Q: The target is a bacterial cytotoxin: MRVARDPQFIREFTALPKTMQERATQKLALFLENPRHPSLRVKKMEGRGNVWEARITRDYRFTFEIIGDLCKLRRIGTHDILKRP

The starting binder is a nanobody: EVQLVESGGGLVQPGGSLRLSCTASGMIDSLFVMGWYRQAPGNQRELAATIFNSGSATYADSVKGRFTISRDKNTVYLQMNSLKPEDTAVYYCHLFRMGIYEDIRAYWGQGTQVTVSS

A model of the two together, with the target as the first chain:
């Protein structure tokens, strides 16, 4: 699986608190190696085609889309990103 | 390219200790995390411990209190104390890096066997 980042994901990641950047990096590393790990709570988003969400912490998550063997990271932030994932 | 060179595995009795080391070469300034994954026979590879550039560390529940990860620049160490037969696995050094405009990448060592047996 190849992974790429949308520019919006990059901006939102950089805007996270430093400690959350570390947590997100840890979860992204785990996601790359085992996207089915239970702690990630990966779910397909209803009504959004091929857009998915994964959990970083209780309050933080990221969204991604799967295009063949490419995983494109879309948003990262608090629960509010699910309004426009 | 990043290359990982690891050492320190071996055979030890229950209750014993081992220290693993891993040196990353070719690394440049970027956000990254290093750590150790392990894979027991018949199981999926699982995270054991991670450490960031800041020195912040995290551990799997199964090793917390017994394993200590530490870092000196681009060398990471895993001190494994109070070893149990359940810790028997191949241990892989792992580096995950993420630059501003580069693809996300993971790098793996070739693995070192740790066997805890009477």
């Amino acid at each position: 699986m190849r992974v790429a980042r949308d520019p919006q994901f990059i901006r939102e990641f950089t805007a996270l608190p430093k400690t959350m950047q570390e947590r997100a990096t840890q979860k992204l590393a785990l996601f790359l190696e085992n996207p089915r790990h239970p702690s990630l709570r990966v779910k397909k988003m209803e009504g959004r085609g091929n857009v998915w969400e994964a959990r970083i912490t209780r309050d933080y998550r990221f969204t991604f889309e799967i295009i063949g063997d490419l995983c494109k990271l879309r948003r990262i932030g608090t629960h509010d990103i699910l309004k426009r994932p | 390219e990043v290359q990982l060179v690891e050492s320190g595995g071996g055979l030890v009795q229950p209750g014993g200790s081992l220290r693993l080391s891993c040196t990353a070469s070719g690394m440049i300034d970027s956000l990254f995390v290093m750590g150790w994954y392990r894979q027991a026979p018949g199981n999926q590879r699982e995270l054991a411990a991670t450490i960031f550039n800041s020195g912040s560390a995290t551990y799997a529940d199964s090793v917390k209190g017994r394993f200590t990860i530490s870092r000196d620049k681009n060398t990471v160490y895993l001190q494994m104390n109070s070893l149990k037969p359940e810790d028997t696995a191949v241990y892989y050094c792992h580096l995950f890096r993420m630059g501003i405009y580069e693809d996300i990448r993971a790098y793996w060592g070739q693995g070192t066997q740790v066997t805890v047996s009477s």

Where do they meet?

A: The nanobody's CDR loops cover a helical face of the target, including Phe13 and the stretch from Glu22 to Glu33, and reach a strand carrying Val3 and Arg5. Numbering runs sequentially along each chain, not by an antibody scheme. All structures and outcomes here are computed, with no experimental confirmation.

Q: How would Thr50→Ile in the binder's CDR2 change the interaction?

A: It is predicted to weaken it greatly. Thr50 hydrogen-bonds to target Gln26, and isoleucine lacks the necessary hydroxyl. That may be the cause, though the mutant has no reliable pose to inspect. The starting sequence remains the working design.

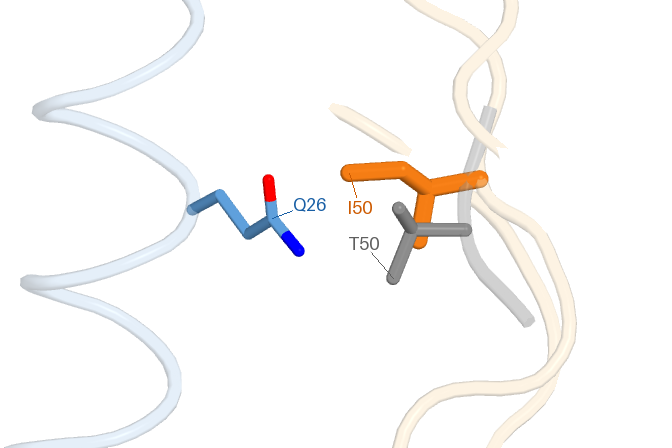
Thr50→Ile beside target Gln26, with the old side chain gray, the new one orange and target residues blue. Here and below, any dashes link polar atoms that lie close in one sampled model; a bond that most other predictions lack is treated as absent in the text.

Q: Does Leu31→Tyr with Ala106→His bind more tightly or more loosely?

A: Far more loosely, by prediction, so both are dropped. Leu31 in CDR1 rests against target Phe13, while Ala106 in CDR3 grazes target Leu32 and Glu33. Either new ring might fit poorly, but the mutant's placement is too uncertain to tell.

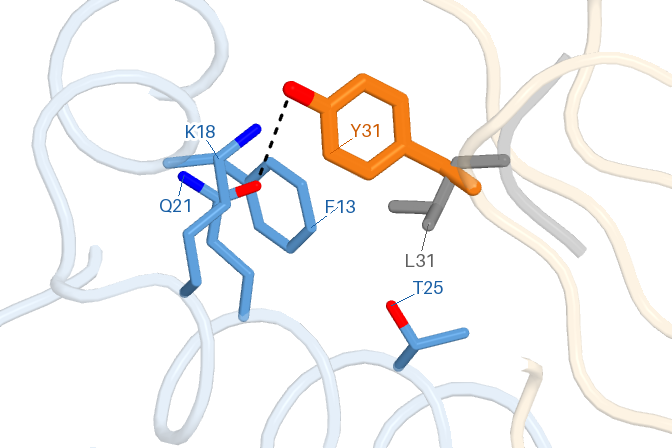
Leu31→Tyr near target Phe13, Gln21 and Thr25.

Q: Would Ser54→Asn, Asp103→Gly and Ile104→Leu help or hurt?

A: They are expected to hurt badly and are not kept. Ser54 in CDR2 hydrogen-bonds to target Glu22. In CDR3, Asp103 skims the target strand and Ile104 lies against its Val3 and Arg5. With both patches altered and no dependable pose, blame cannot be assigned.

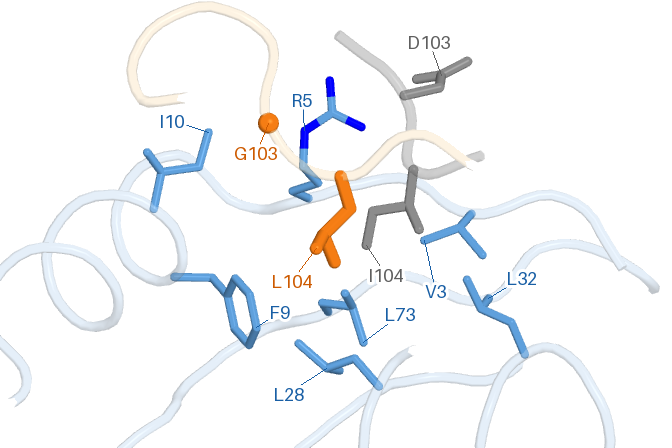
Ile104→Leu and Asp103→Gly near target Val3, Arg5 and Leu32.

Q: After His94→Tyr and Glu102→Trp in CDR3, how does the binder compare?

A: Its modelled binding is much worse, so the working design stays. His94 lightly touches target Ala29 and Glu33, and the backbone of Glu102 hydrogen-bonds to target Arg5. Added bulk might disturb the loop, but no clear bound arrangement emerges.

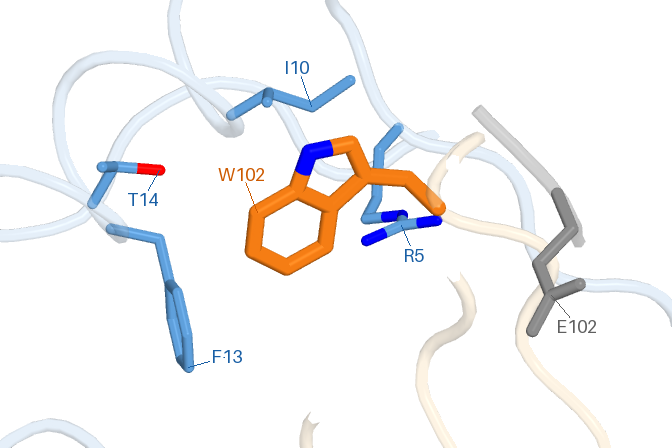
Glu102→Trp overlaid on the earlier pose, near target Arg5, Ile10 and Phe13.

Q: Where does Phe96→Asp stand against the working design?

A: Far behind in predicted binding, and it is discarded. This CDR3 ring sits on target Thr25, Leu28, Ala29 and Leu32. Burying a small, charged side chain on that largely nonpolar patch is probably costly, and the mutant finds no convincing pose.

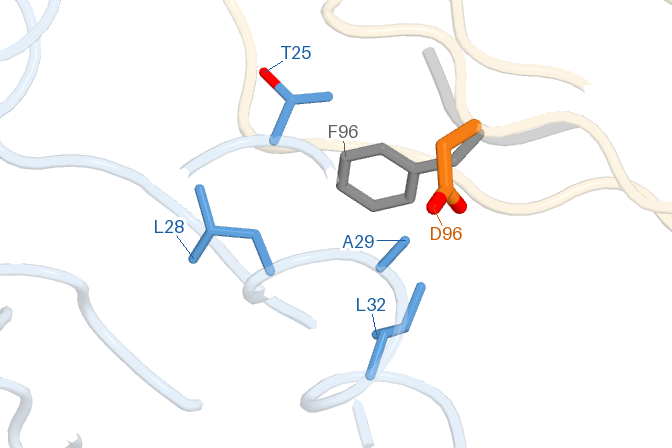
Phe96→Asp overlaid on the earlier pose, with target Thr25, Leu28, Ala29 and Leu32.

Q: What would Phe52→Leu in CDR2 do to the interaction?

A: It is predicted to strengthen it, and this mutant becomes the working design. Phenylalanine contacts target Glu22 and Thr25; leucine contacts Glu22 and Gln26. Binder Leu31 also gains target Gln21, and binder Val33 gains target Thr25 and Gln26. The smaller side chain may let CDR1 settle closer.

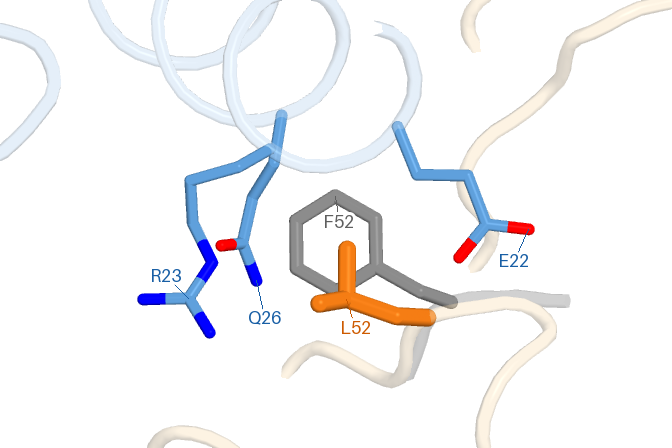
Phe52→Leu near target Glu22 and Gln26, with the old binder overlaid on the new pose.

Q: Is binding tighter or looser with Leu31→Ile and Thr58→Asn?

A: Neither: it is computed to be about the same, and they are not kept. Ile31 retains target Phe13, Gln21 and Glu22 and adds Thr25, without evident benefit. Binder position 58, in CDR2, now only brushes target Gln26 with either side chain.

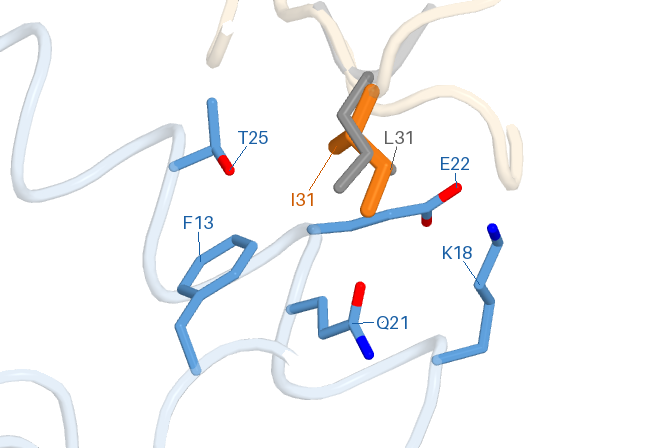
Leu31→Ile among target Phe13, Gln21, Glu22 and Thr25.

Q: Do Leu31→His, His94→Phe and Ile100→Asp help or hurt?

A: They hurt severely in the prediction and are dropped. Histidine brings polarity to the contact with target Phe13, Phe94 removes a polar group near target Glu33, and Asp100 puts charge where CDR3 skims target Arg5, Ile10 and Thr14. Any could matter, as no trustworthy pose remains.

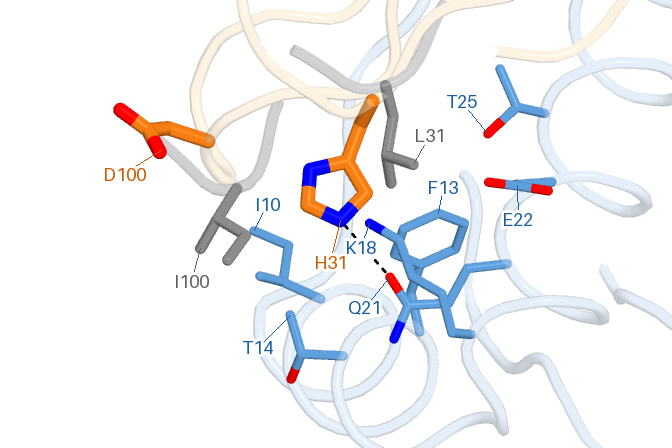
Leu31→His and Ile100→Asp near target Ile10, Phe13 and Gln21.

Q: How does Ile100→Pro compare with the working design?

A: It is expected to bind comparably and is not adopted. Proline still grazes target Arg5 and Ile10, while binder Leu31 loses target Gln21. This peripheral loop position appears to tolerate a constrained backbone.

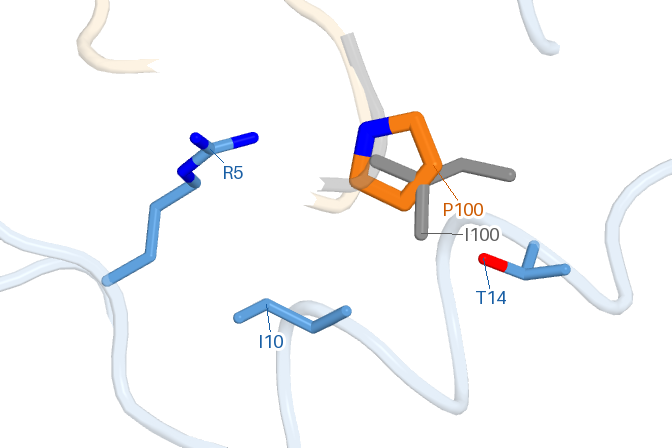
Ile100→Pro beside target Arg5, Ile10 and Thr14.

Q: Where does a mutant with Thr50→Ser, Phe96→Trp and Ile100→Pro stand?

A: Far behind in modelled binding, with no settled pose, so it is set aside. Proline is tolerated alone, which points toward the others. Tryptophan may be too large for the patch around target Leu28, or serine may hold target Gln26 less well despite keeping a hydroxyl.

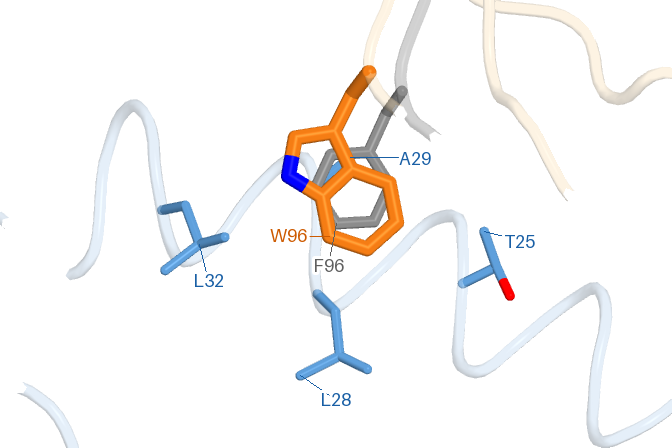
Phe96→Trp with target Thr25, Leu28, Ala29 and Leu32.

Q: How would Met98→Asp and Ala106→Arg in CDR3 change the interaction?

A: They likely wouldn't change its predicted strength, and neither is kept. Asp98 forms a salt bridge with target Arg5 but gives up methionine's packing against Phe13 and Leu28. Arg106 pairs with target Glu33 and hydrogen-bonds to the Leu32 backbone. Nearby packing shifts, and binder Gly99 loses its bond to target Arg5. Gains and losses may cancel.

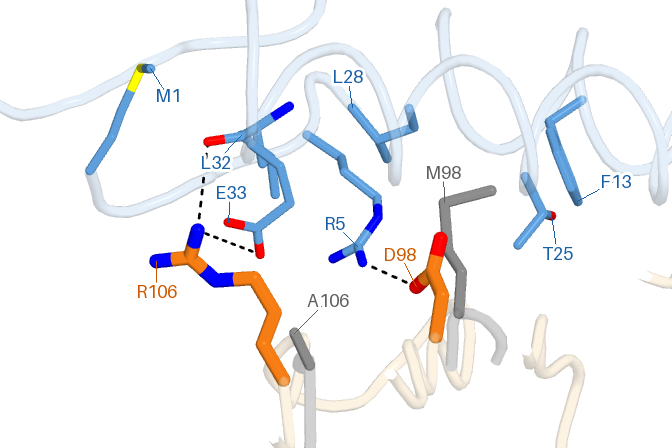
Met98→Asp and Ala106→Arg with target Arg5, Phe13, Leu32 and Glu33.

Q: Does Gly99→Pro with Ile100→Pro bind more tightly or more loosely?

A: More tightly, by prediction, and both enter the working design. Pro99 keeps the backbone hydrogen bond to target Arg5, Pro100 merely brushes that residue, and binder Met98 stops packing against it. The contacts don't explain the gain. Since Pro100 alone is neutral, Pro99 or the pair may stiffen CDR3 in a suitable shape.

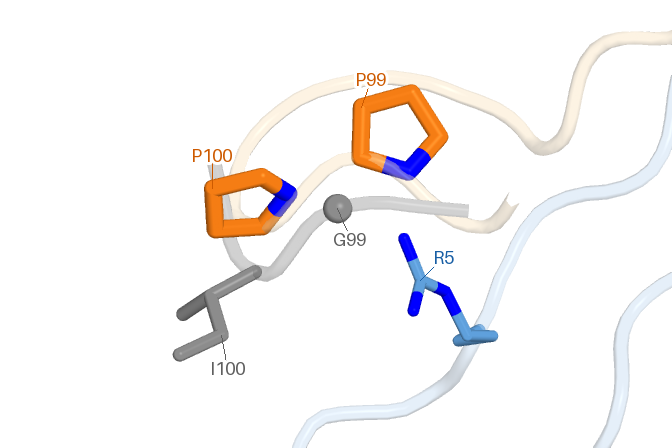
Gly99→Pro and Ile100→Pro beside target Arg5, with the old binder overlaid on the new pose.

Q: Would Ser30→Gly, Val33→Ile and Glu102→Gly help or hurt?

A: They are predicted to help, and all carry forward. In CDR1, the longer Ile33 packs against target Thr25 and Gln26, which valine hardly reaches. Binder position 30 makes no lasting contact either way, and Gly102 keeps the backbone bond to target Arg5. Better filling is plausible, but no mutation is isolated.

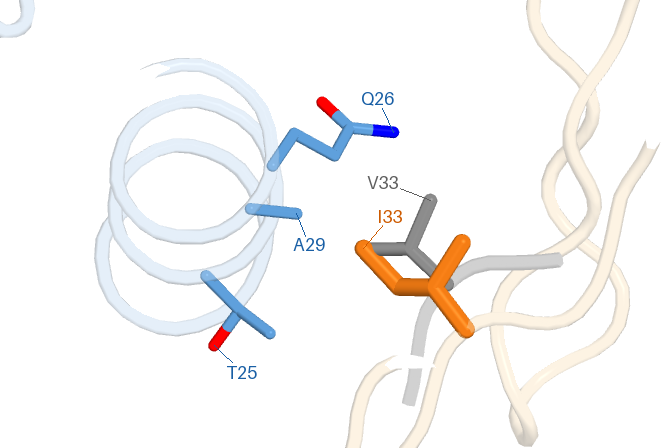
Val33→Ile beside target Thr25, Gln26 and Ala29.

Q: Following Phe96→Leu and Asp103→Asn, how does the binder compare?

A: Its computed binding is far worse, so both are rejected. Leucine offers less surface to the patch around target Leu28, and neutral asparagine cannot keep the salt bridge that Asp103 now makes with target Arg2. Either loss could explain why the mutant cannot be placed reliably.

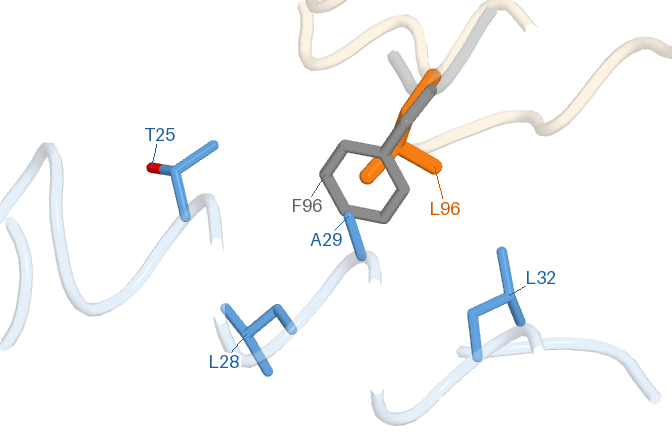
Phe96→Leu overlaid on the earlier pose, with target Thr25, Leu28, Ala29 and Leu32.

Q: Where do Ile33→Tyr and Met98→Tyr leave it?

A: Behind the working design in predicted binding, so neither stays. Tyr33 keeps target Gln26 but trades Thr25 for Ala29. Tyr98 keeps target Phe13 and Leu28, loses Thr25, reaches Phe9 and hydrogen-bonds to Arg5. The new contacts may not repay the cost of fitting bulky rings.

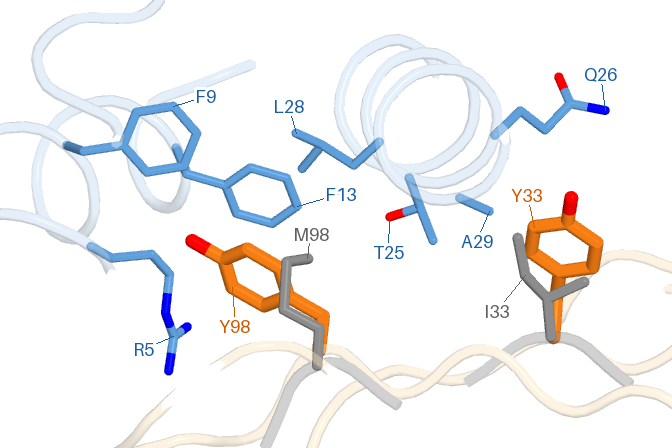
Met98→Tyr and Ile33→Tyr with target Arg5, Phe9, Phe13 and Gln26.

Q: How would Ile28→Leu and Leu31→Phe in CDR1 change the interaction?

A: They are expected to strengthen it, and both are kept. Binder position 28 has no stable contact before or after. Leu31 by now packs only against target Phe13, whereas Phe31 also reaches Gln21 and Thr25. Its broad nonpolar ring may suit that surface, though its effect is not isolated.

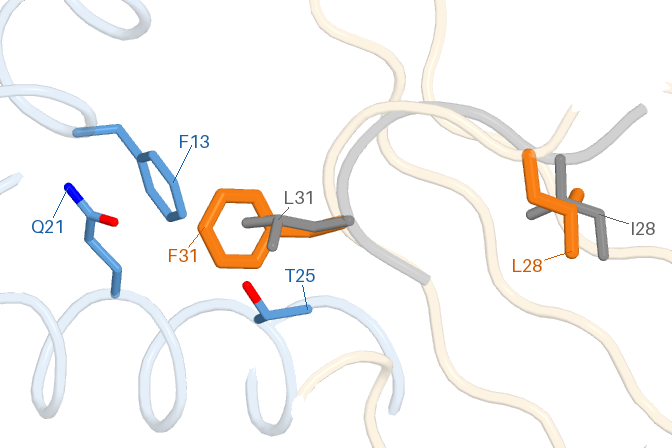
Leu31→Phe and Ile28→Leu with target Phe13, Gln21 and Thr25.

Q: Which design is best overall?

A: That mutant, with a confidently modelled interface and predicted binding far better than the start: EVQLVESGGGLVQPGGSLRLSCTASGMLDGFFIMGWYRQAPGNQRELAATILNSGSATYADSVKGRFTISRDKNTVYLQMNSLKPEDTAVYYCHLFRMPPYGDIRAYWGQGTQVTVSS

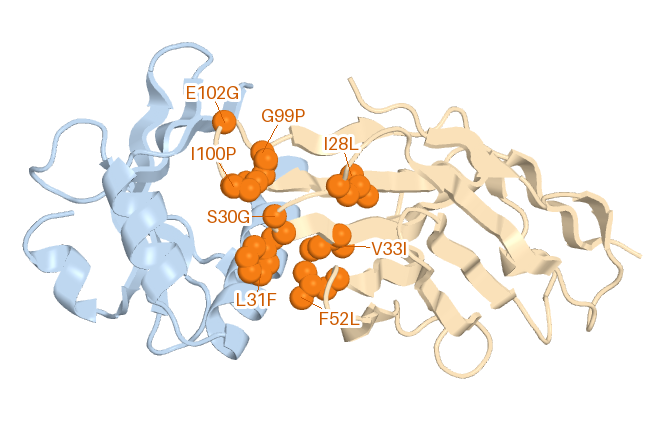
The final complex, target pale blue and binder pale orange, with side chains that differ from the start as orange spheres.

Q: What does this target want from a binder?

A: The predictions favor nonpolar cover for its helical face: binder Phe96 and Met98 around target Leu28, Phe31 against target Phe13, and medium-sized Ile33 and Leu52 along target Glu22 to Gln26.

At the target strand, they favor backbone hydrogen bonds from binder Pro99 and Gly102 to Arg5, acidic Asp103 opposite Arg2, and hydrophobic Ile104 along Val3. Polar binder residues Ser54 and His94 bond to target Glu22 and Glu33 respectively, with framework Trp108 also resting on Glu33.

They disfavor isoleucine at binder position 50, paired tyrosines at 33 and 98, and possibly polar rings at 31, seen only alongside other mutations. Above all, they favor keeping Phe96: every mutant replacing it fares far worse, although only aspartate is tested alone.